# Designing a minibinder against UPF0102 protein B9O19_02267

The target is UPF0102 protein B9O19_02267 from Monoglobus pectinilyticus.

Target sequence: MSNTKETGNYGEIQASNYLVKKGYTIIARNYYGKHGEIDIIAVTPDNTTLVFVEVKTRKSKLFGYAAESIDKKKIQSIIRTAENFMFENPSEHQIRFDVIEVYYKIINNDELILDEINHIKNAFYDISNYI

Starting binder sequence: DDDDDDVEDEIKRLYFIVYMLGNKLKNKLKEDGSSPKLKKKALSTSREIRQSLREIYKEYKKEKQ

A model of the two together, with the target as the first chain:
């Protein structure tokens, strides 16, 4: 039996494994700040870019995604948490905000299995939010 | 809302903004084909301002002890 917390944890683990397989270095998971949390913070394989990752865990789809994928308040929460991270962890990396969608299926009395991962790079940064 | 931010929040926001603007300028200079020296100057300017913001943060925290 899976609940929202349990499926979210599954998704974060699968997203982390995906990133490691792609050569990313995981810097932090579940980084909490005053204004929110960031699911995964990682560095690209070429060590040029620090990536703040939002993980969305979904049961495998019956229809396509219908509406806006991330609301503006969630985006602001993530950005403000990244502000705290960067201040506490000085770096010269480029910055990127990504979304990783993790699709799962349920089998054998509530066992979760991975179906698909969709990595959306540069998913929700707009410099105009700062100007 | 932004009105709920305190001084520490504002300093961290400005730090991040300076960081992002420095990278944006460097990337724009790269697209333009500008020299490595000019790209380095964009980053070093950002770093200097960020260092000043950290100094302000430390002084503010001392006053609040």
């Amino acid at each position: 039996m899976s609940n929202t917390k349990e499926t979210g944890n599954y998704g974060e683990i699968q997203a982390s494994n995906y990133l490691v397989k792609k050569g990313y270095t995981i810097i932090a998971r579940n980084y909490y700040g005053k204004h929110g949390e960031i699911d995964i913070i990682a560095v690209t394989p070429d060590n040029t870019t620090l990536v703040f990752v939002e993980v969305k865990t979904r049961k495998s789809k019956l229809f396509g995604y219908a509406a806006e994928s991330i609301d503006k308040k969630k985006i602001q929460s993530i950005i403000r948490t990244a502000e705290n991270f960067m201040f506490e962890n000085p770096s010269e990396h480029q910055i990127r905000f990504d979304v990783i969608e993790v699709y799962y299926k349920i089998i054998n009395n509530d066992e979760l299995i991975l179906d698909e991962i969709n990595h959306i790079k540069n998913a929700f940064y707009d410099i105009s939010n700062y100007i | 809302d932004d009105d709920d931010d305190d001084v520490e929040d504002e300093i961290k926001r400005l730090y991040f903004i300076v960081y992002m603007l420095g990278n944006k300028l460097k990337n724009k200079l790269k697209e333009d084909g500008s020299s490595p020296k000019l790209k380095k100057k964009a980053l070093s300017t950002s770093r200097e301002i960020r260092q000043s913001l950290r100094e302000i943060y430390k002084e503010y925290k001392k006053e609040k002890q």

All structures and all gains or losses in binding are computed predictions, untested by experiment.

## The middle of helix 1 and its neighbour, helix 2

Is the F16N candidate predicted to bind less or more avidly than its parent, the starting design?

Far less avidly. Binder Phe16, in helix 1, rests against target Glu83, Met86, Ile95 and Phe97, a largely nonpolar patch. With asparagine there, the binder cannot be placed reliably on the target. A small polar amide probably cannot replace the ring's hydrophobic surface. The parent stays.

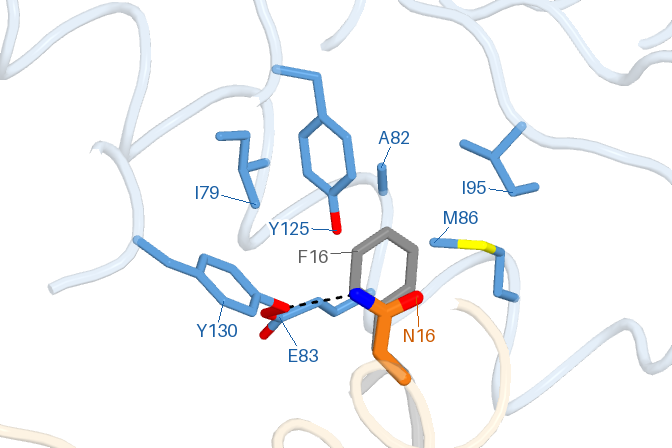
F16N, with the old side chain gray, the new one orange, and target residues including Glu83, Met86 and Ile95 blue. In every panel, a dashed line is a polar contact in that particular model; the text follows the consensus of the predictions, so the two can differ.

Is the binder predicted to bind better with M20Q/R54K?

Yes, better. Binder Met20, in helix 1, touches target Ile95, Tyr125 and Ile127. Glutamine gives up Ile95 in this model but keeps the others and adds a hydrogen bond to Tyr125. In helix 2, binder Lys54 lies against target Phe87 and bonds to its backbone, just as arginine does. Binder Tyr19 also gains contact with target His93. The new hydrogen bond is a plausible benefit, but neither edit is tested alone. This candidate becomes the parent.

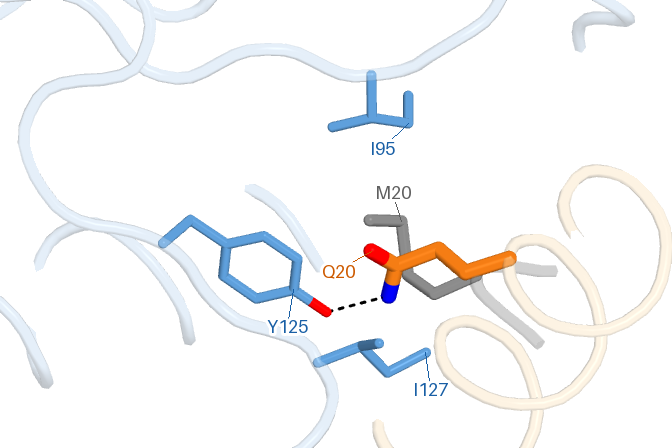
M20Q beside target Ile95, Tyr125 and Ile127.

## The acidic loop and the start of helix 1

After D5E, is the binder expected to attach better than before?

No, about as before. Binder Asp5, in the N-terminal loop, has no lasting partner in this parent, while the longer glutamate forms a salt bridge with target Arg80. A charge pair on a presumably mobile loop may be worth little. The edit is not kept.

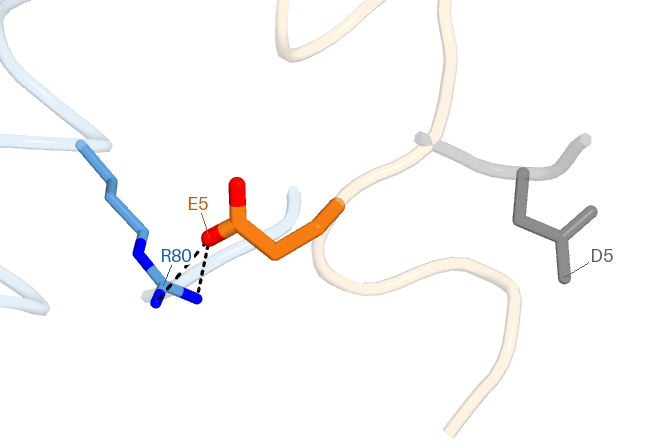
D5E near target Arg80, with the old binder laid onto the new pose.

Up, down, or flat: predicted binding after D9E/K12L?

Down. Early in helix 1, binder Asp9 nestles against target Lys34 and His35, forming a salt bridge and a hydrogen bond, respectively. Glutamate keeps those bonds but loses the close fit. Binder Lys12 hydrogen-bonds to target Asn84 and touches Phe87; leucine touches both but cannot make the bond. New contacts from binder Asp5 to target Lys34 and binder Phe16 to target Tyr130 apparently do not compensate. Either edit could be responsible, and neither is kept.

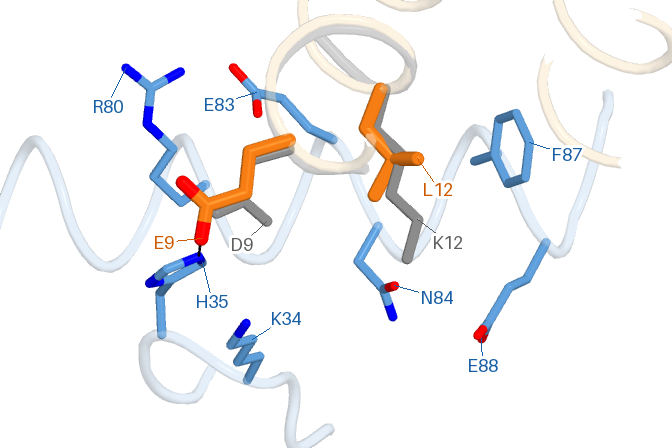
D9E/K12L among target residues including Lys34, His35, Asn84 and Phe87.

Is the D9F candidate modelled as a stronger binder?

No, as a much weaker one. Phenylalanine at binder position 9 leans on target Arg80 and abandons the aspartate's links to target Lys34 and His35. The loss comes even though binder Arg13 no longer sits close to the like charge of target Arg80. This basic corner seems to favor a carboxylate over a nonpolar ring, and the parent stays.

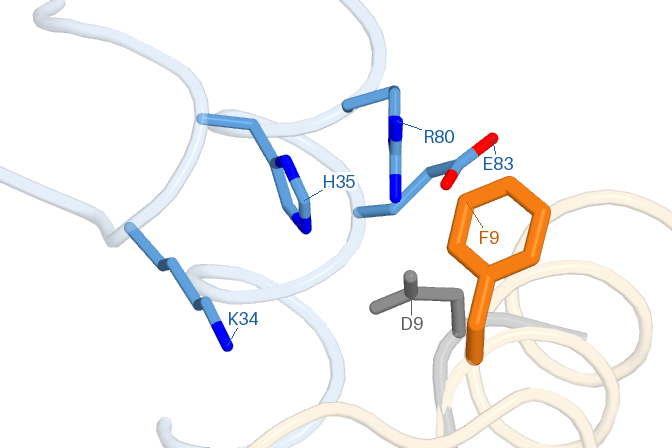
D9F with target Lys34, His35, Arg80 and Glu83.

## Along helix 1 and the loop before it

Does N23W sacrifice predicted binding strength?

No, strength improves. Binder Asn23, further along helix 1, hydrogen-bonds to the backbone of target His93 and touches Gln94. Tryptophan preserves that bond and spreads across target Glu92, His93 and Gln94, where a loop runs into a strand. The indole probably helps by covering more surface while still offering a hydrogen-bond donor. N23W joins the parent.

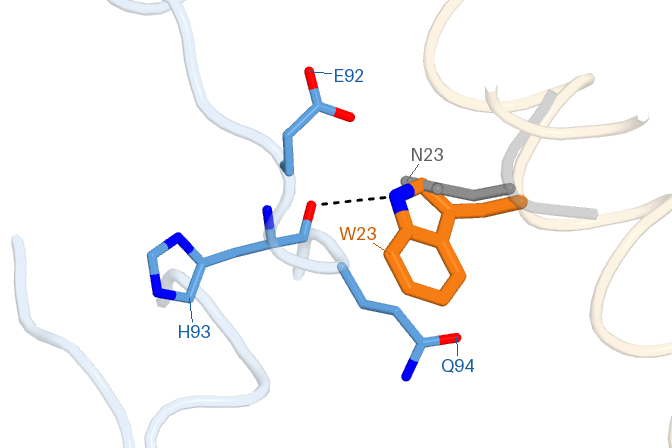
N23W beside target Glu92, His93 and Gln94.

Is the D6K/F16R candidate predicted to bind less or more avidly than the parent?

Much less avidly. Reversing the charge of binder Asp6, in the loop, removes its salt bridge to target Lys34. Binder Arg16 pairs with target Glu83, but approaches the positive Arg80 and loses the ring's contacts with target Ile95, Phe97 and Tyr125. Binder Asp5 also lets go of target Arg80, and binder Gln20 of target Tyr125. A charge in the nonpolar patch is probably costly, though the two edits cannot be separated. Both are dropped.

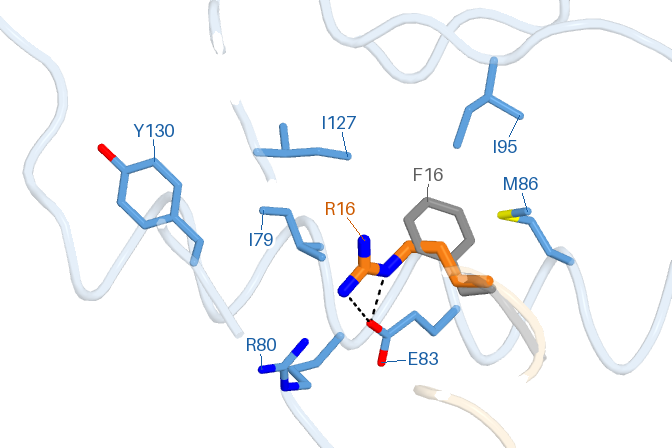
F16R among target residues including Ile79, Arg80, Glu83 and Met86.

Is the binder expected to bind better with K30E?

No, about the same. Binder position 30, late in helix 1, makes no persistent contact with the target as either lysine or glutamate, which probably explains why its charge matters so little. The parent is unchanged.

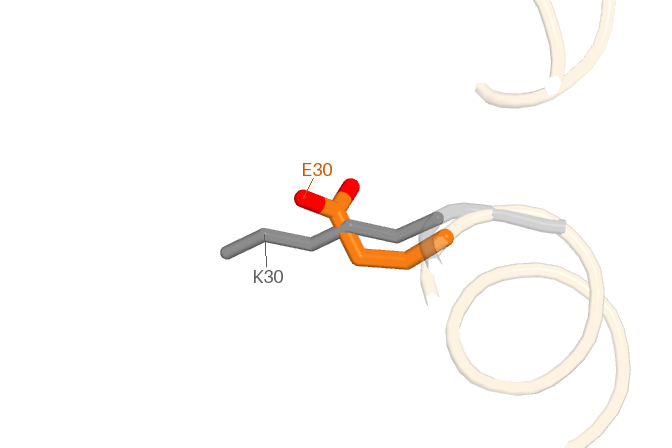
K30E, with no target residue close enough to be drawn.

With Trp23 now in the binder, is attachment predicted to be better after D5E?

No, about as before. In this parent, binder Asp5 already forms a salt bridge with target Arg80, and glutamate reproduces it. The extra length seems to offer nothing, so aspartate stays.

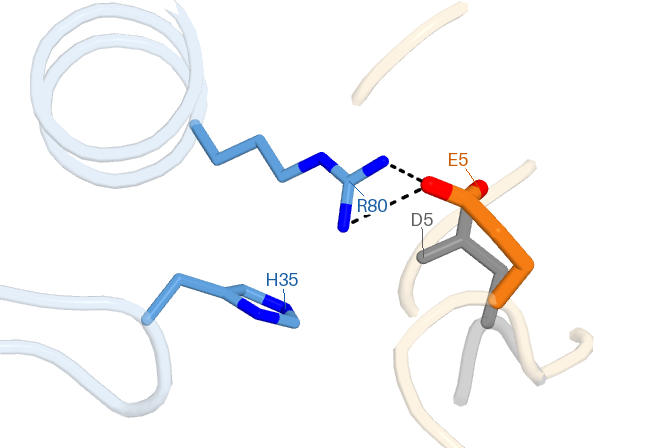
D5E near target His35 and Arg80.

Up, down, or flat: computed binding after F16Y?

Down. Tyrosine at binder position 16 still touches target Glu83 and Ile95, reaches Ile79 and hydrogen-bonds to Asp126. However, it loses target Met86, Phe97 and Tyr125. Accommodating the hydroxyl seems to draw the ring out of its nonpolar seat, at a cost the new bond does not repay. The parent keeps phenylalanine.

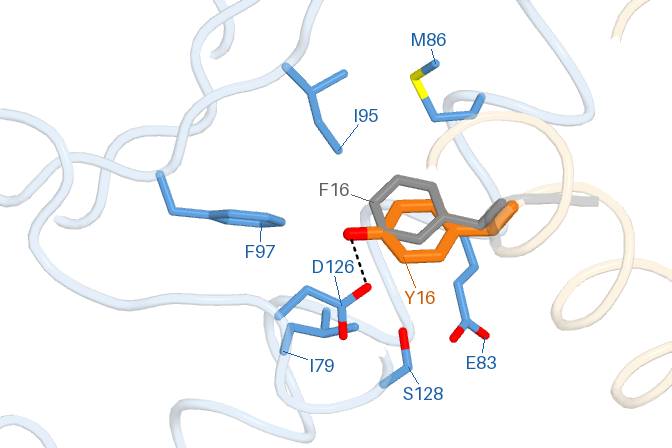
F16Y among target residues including Met86, Ile95, Phe97 and Asp126.

Is the R13P candidate predicted to be a stronger binder?

No, a far weaker one. Binder Arg13 lies against target Glu83, close to the like charge of Arg80. Proline keeps the Glu83 contact, but salt bridges from binder Asp5 to target Arg80 and binder Asp6 to target Lys34 disappear. Proline lacks the backbone NH that a helix uses for hydrogen bonding, so it may distort helix 1 and shift the preceding loop. The edit is discarded.

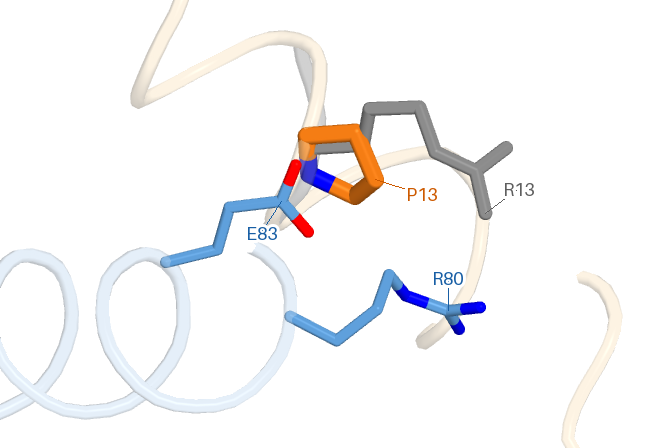
R13P beside target Arg80 and Glu83.

## The binding face of the two helices

Does Q20F/Y57N sacrifice modelled binding strength?

Yes, strength is sacrificed. Binder Gln20 touches target Ile95, Tyr125 and Ile127 in this parent, whereas phenylalanine reaches only Ile127. In helix 2, binder Asn57 still meets target Phe87, with a smaller side chain than tyrosine. Elsewhere, binder Lys12 gains a salt bridge to target Glu88, binder Asp9 loses its bond to target His35, and binder Phe16 exchanges target Tyr125 for Ile79 and Ile127. Either edit may contribute, and the parent stays.

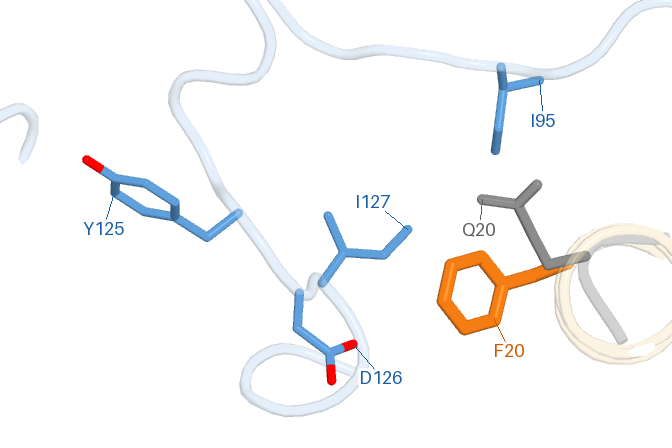
Q20F with target Ile95, Tyr125, Asp126 and Ile127.

After Y57K alone, is the binder expected to attach better than before?

No, it attaches less well in the prediction. Lysine at binder position 57 touches target Phe87 as tyrosine does, and binder Tyr15 even gains target Met86, so the contacts alone do not explain the drop. An aromatic ring may simply suit Phe87 better than a flexible, charged chain, which would also fit the result for the candidate containing Y57N. Tyrosine is retained.

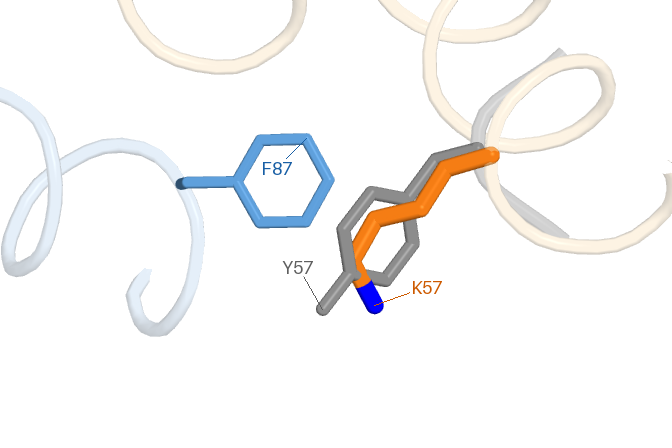
Y57K beside target Phe87.

Is the Y19H candidate predicted to bind less or more avidly than the parent?

More avidly. Binder Tyr19, in helix 1, touches target Met86, Ser91, Glu92, His93 and Ile95, and bonds to the backbones of Ser91 and His93. Histidine keeps only Met86, Glu92 and the His93 bond, while binder Trp23 loses its own bond to target His93. This sparser set of contacts does not account for the gain, though the smaller ring may sit more comfortably against the target loop. Y19H joins the parent.

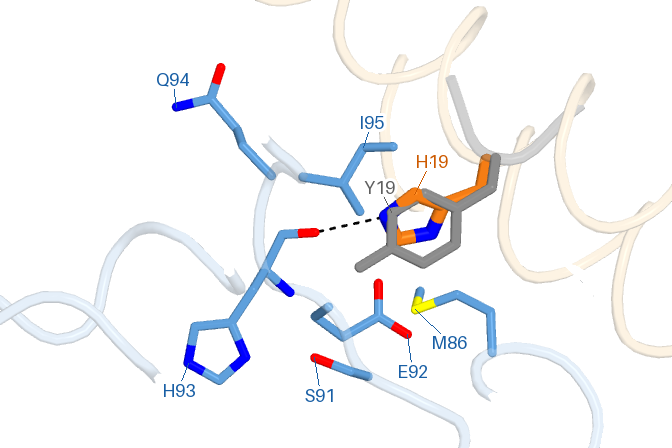
Y19H beside target Met86 and the stretch from Ser91 to Ile95.

With His19 nearby in helix 1, is the binder predicted to bind better with F16Y?

No, worse. Binder Phe16 now contacts target Ala82, Glu83, Met86, Ile95, Phe97 and Tyr125, of which tyrosine retains only Glu83 and Met86. Binder Gln20 also loses its packing and hydrogen bond with target Tyr125, although binder Asp9 settles against target Lys34. The hydroxyl appears to suit this patch poorly in either parent, and the edit is dropped.

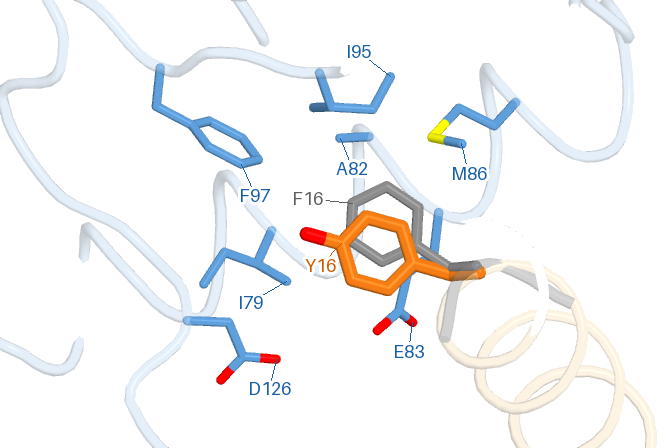
F16Y among target residues including Ala82, Glu83, Met86 and Phe97.

## The binder's loops and early helix 1

After D1S/S34A, is the binder expected to attach better than before?

No, about as before. Binder position 1 is at the N-terminus and position 34 is in the loop between the helices. Neither engages the target consistently before or after the edits, which fits the flat result. The parent stays.

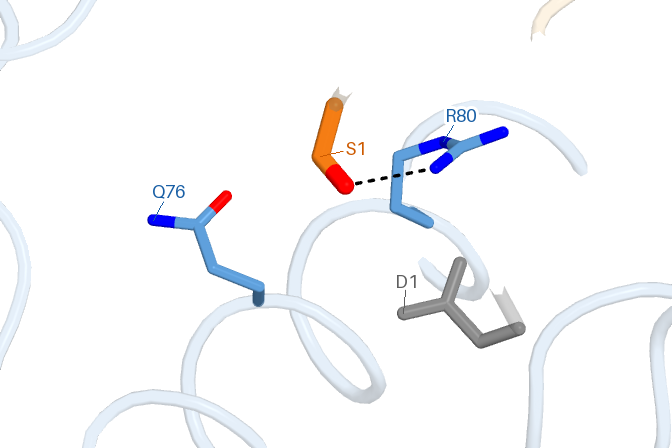
D1S with target Gln76 and Arg80, the old binder laid onto the new pose.

Up, down, or flat: predicted binding after D1N/R13M?

Flat. Binder position 1 remains without a regular partner, and binder Met13 rests against target Glu83 as arginine does. Binder Asp5 switches its salt bridge from target Arg80 to Lys34, which binder Asp6 releases. The loop's pairings therefore look exchangeable, and the R13P penalty probably owes more to proline than to losing arginine. Neither edit is kept.

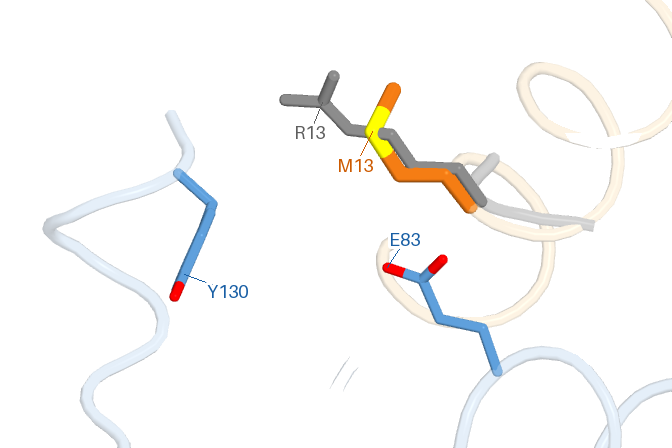
R13M beside target Glu83 and Tyr130.

## The whole interface

The best design carries Y19H/M20Q/N23W/R54K. It is predicted to bind far better than the start, and its interface is modelled with confidence.

Final binder sequence: DDDDDDVEDEIKRLYFIVHQLGWKLKNKLKEDGSSPKLKKKALSTSREIRQSLKEIYKEYKKEKQ

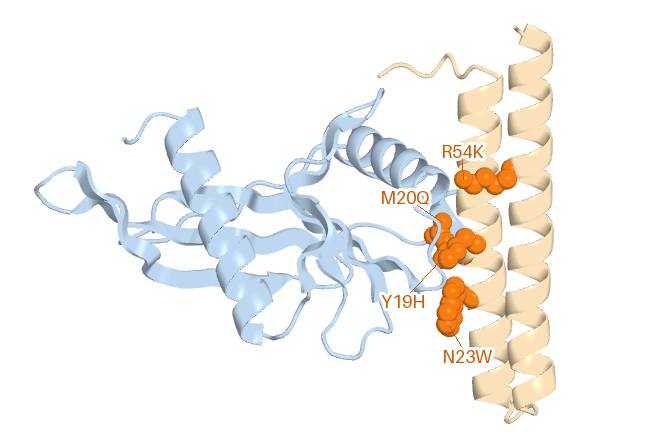
The final complex, with the target pale blue, the binder pale orange, and side chains that differ from the start as orange spheres.

The predictions favor a helix that places phenylalanine at binder position 16 against target Met86, Ile95, Phe97 and Tyr125. Around it, they favor side chains that combine packing with hydrogen bonding: binder His19 against the target loop at Glu92 and His93, and binder Trp23 across target Glu92 to Gln94. Binder Gln20, facing target Tyr125, fits this pattern, although its gain is seen only together with binder Lys54.

Toward the edges, the predictions favor aspartate at binder position 9, facing target Lys34, His35 and Arg80, and tyrosine at binder position 57 against target Phe87. Binder Lys12, Tyr15 and Lys54 also gather around that ring. Binder Arg47 and Arg50 pair with target Glu92, but no candidate tests them.

The edits to avoid are polar or charged groups at binder position 16, even an added hydroxyl, a nonpolar ring at 9, proline at 13, and loss of the ring at 57. Phenylalanine at 20, leucine at 12 and lysine at 6 are suspect, but appear only alongside other edits. The edits tried at binder positions 1, 5, 30 and 34 leave predicted binding about where it is.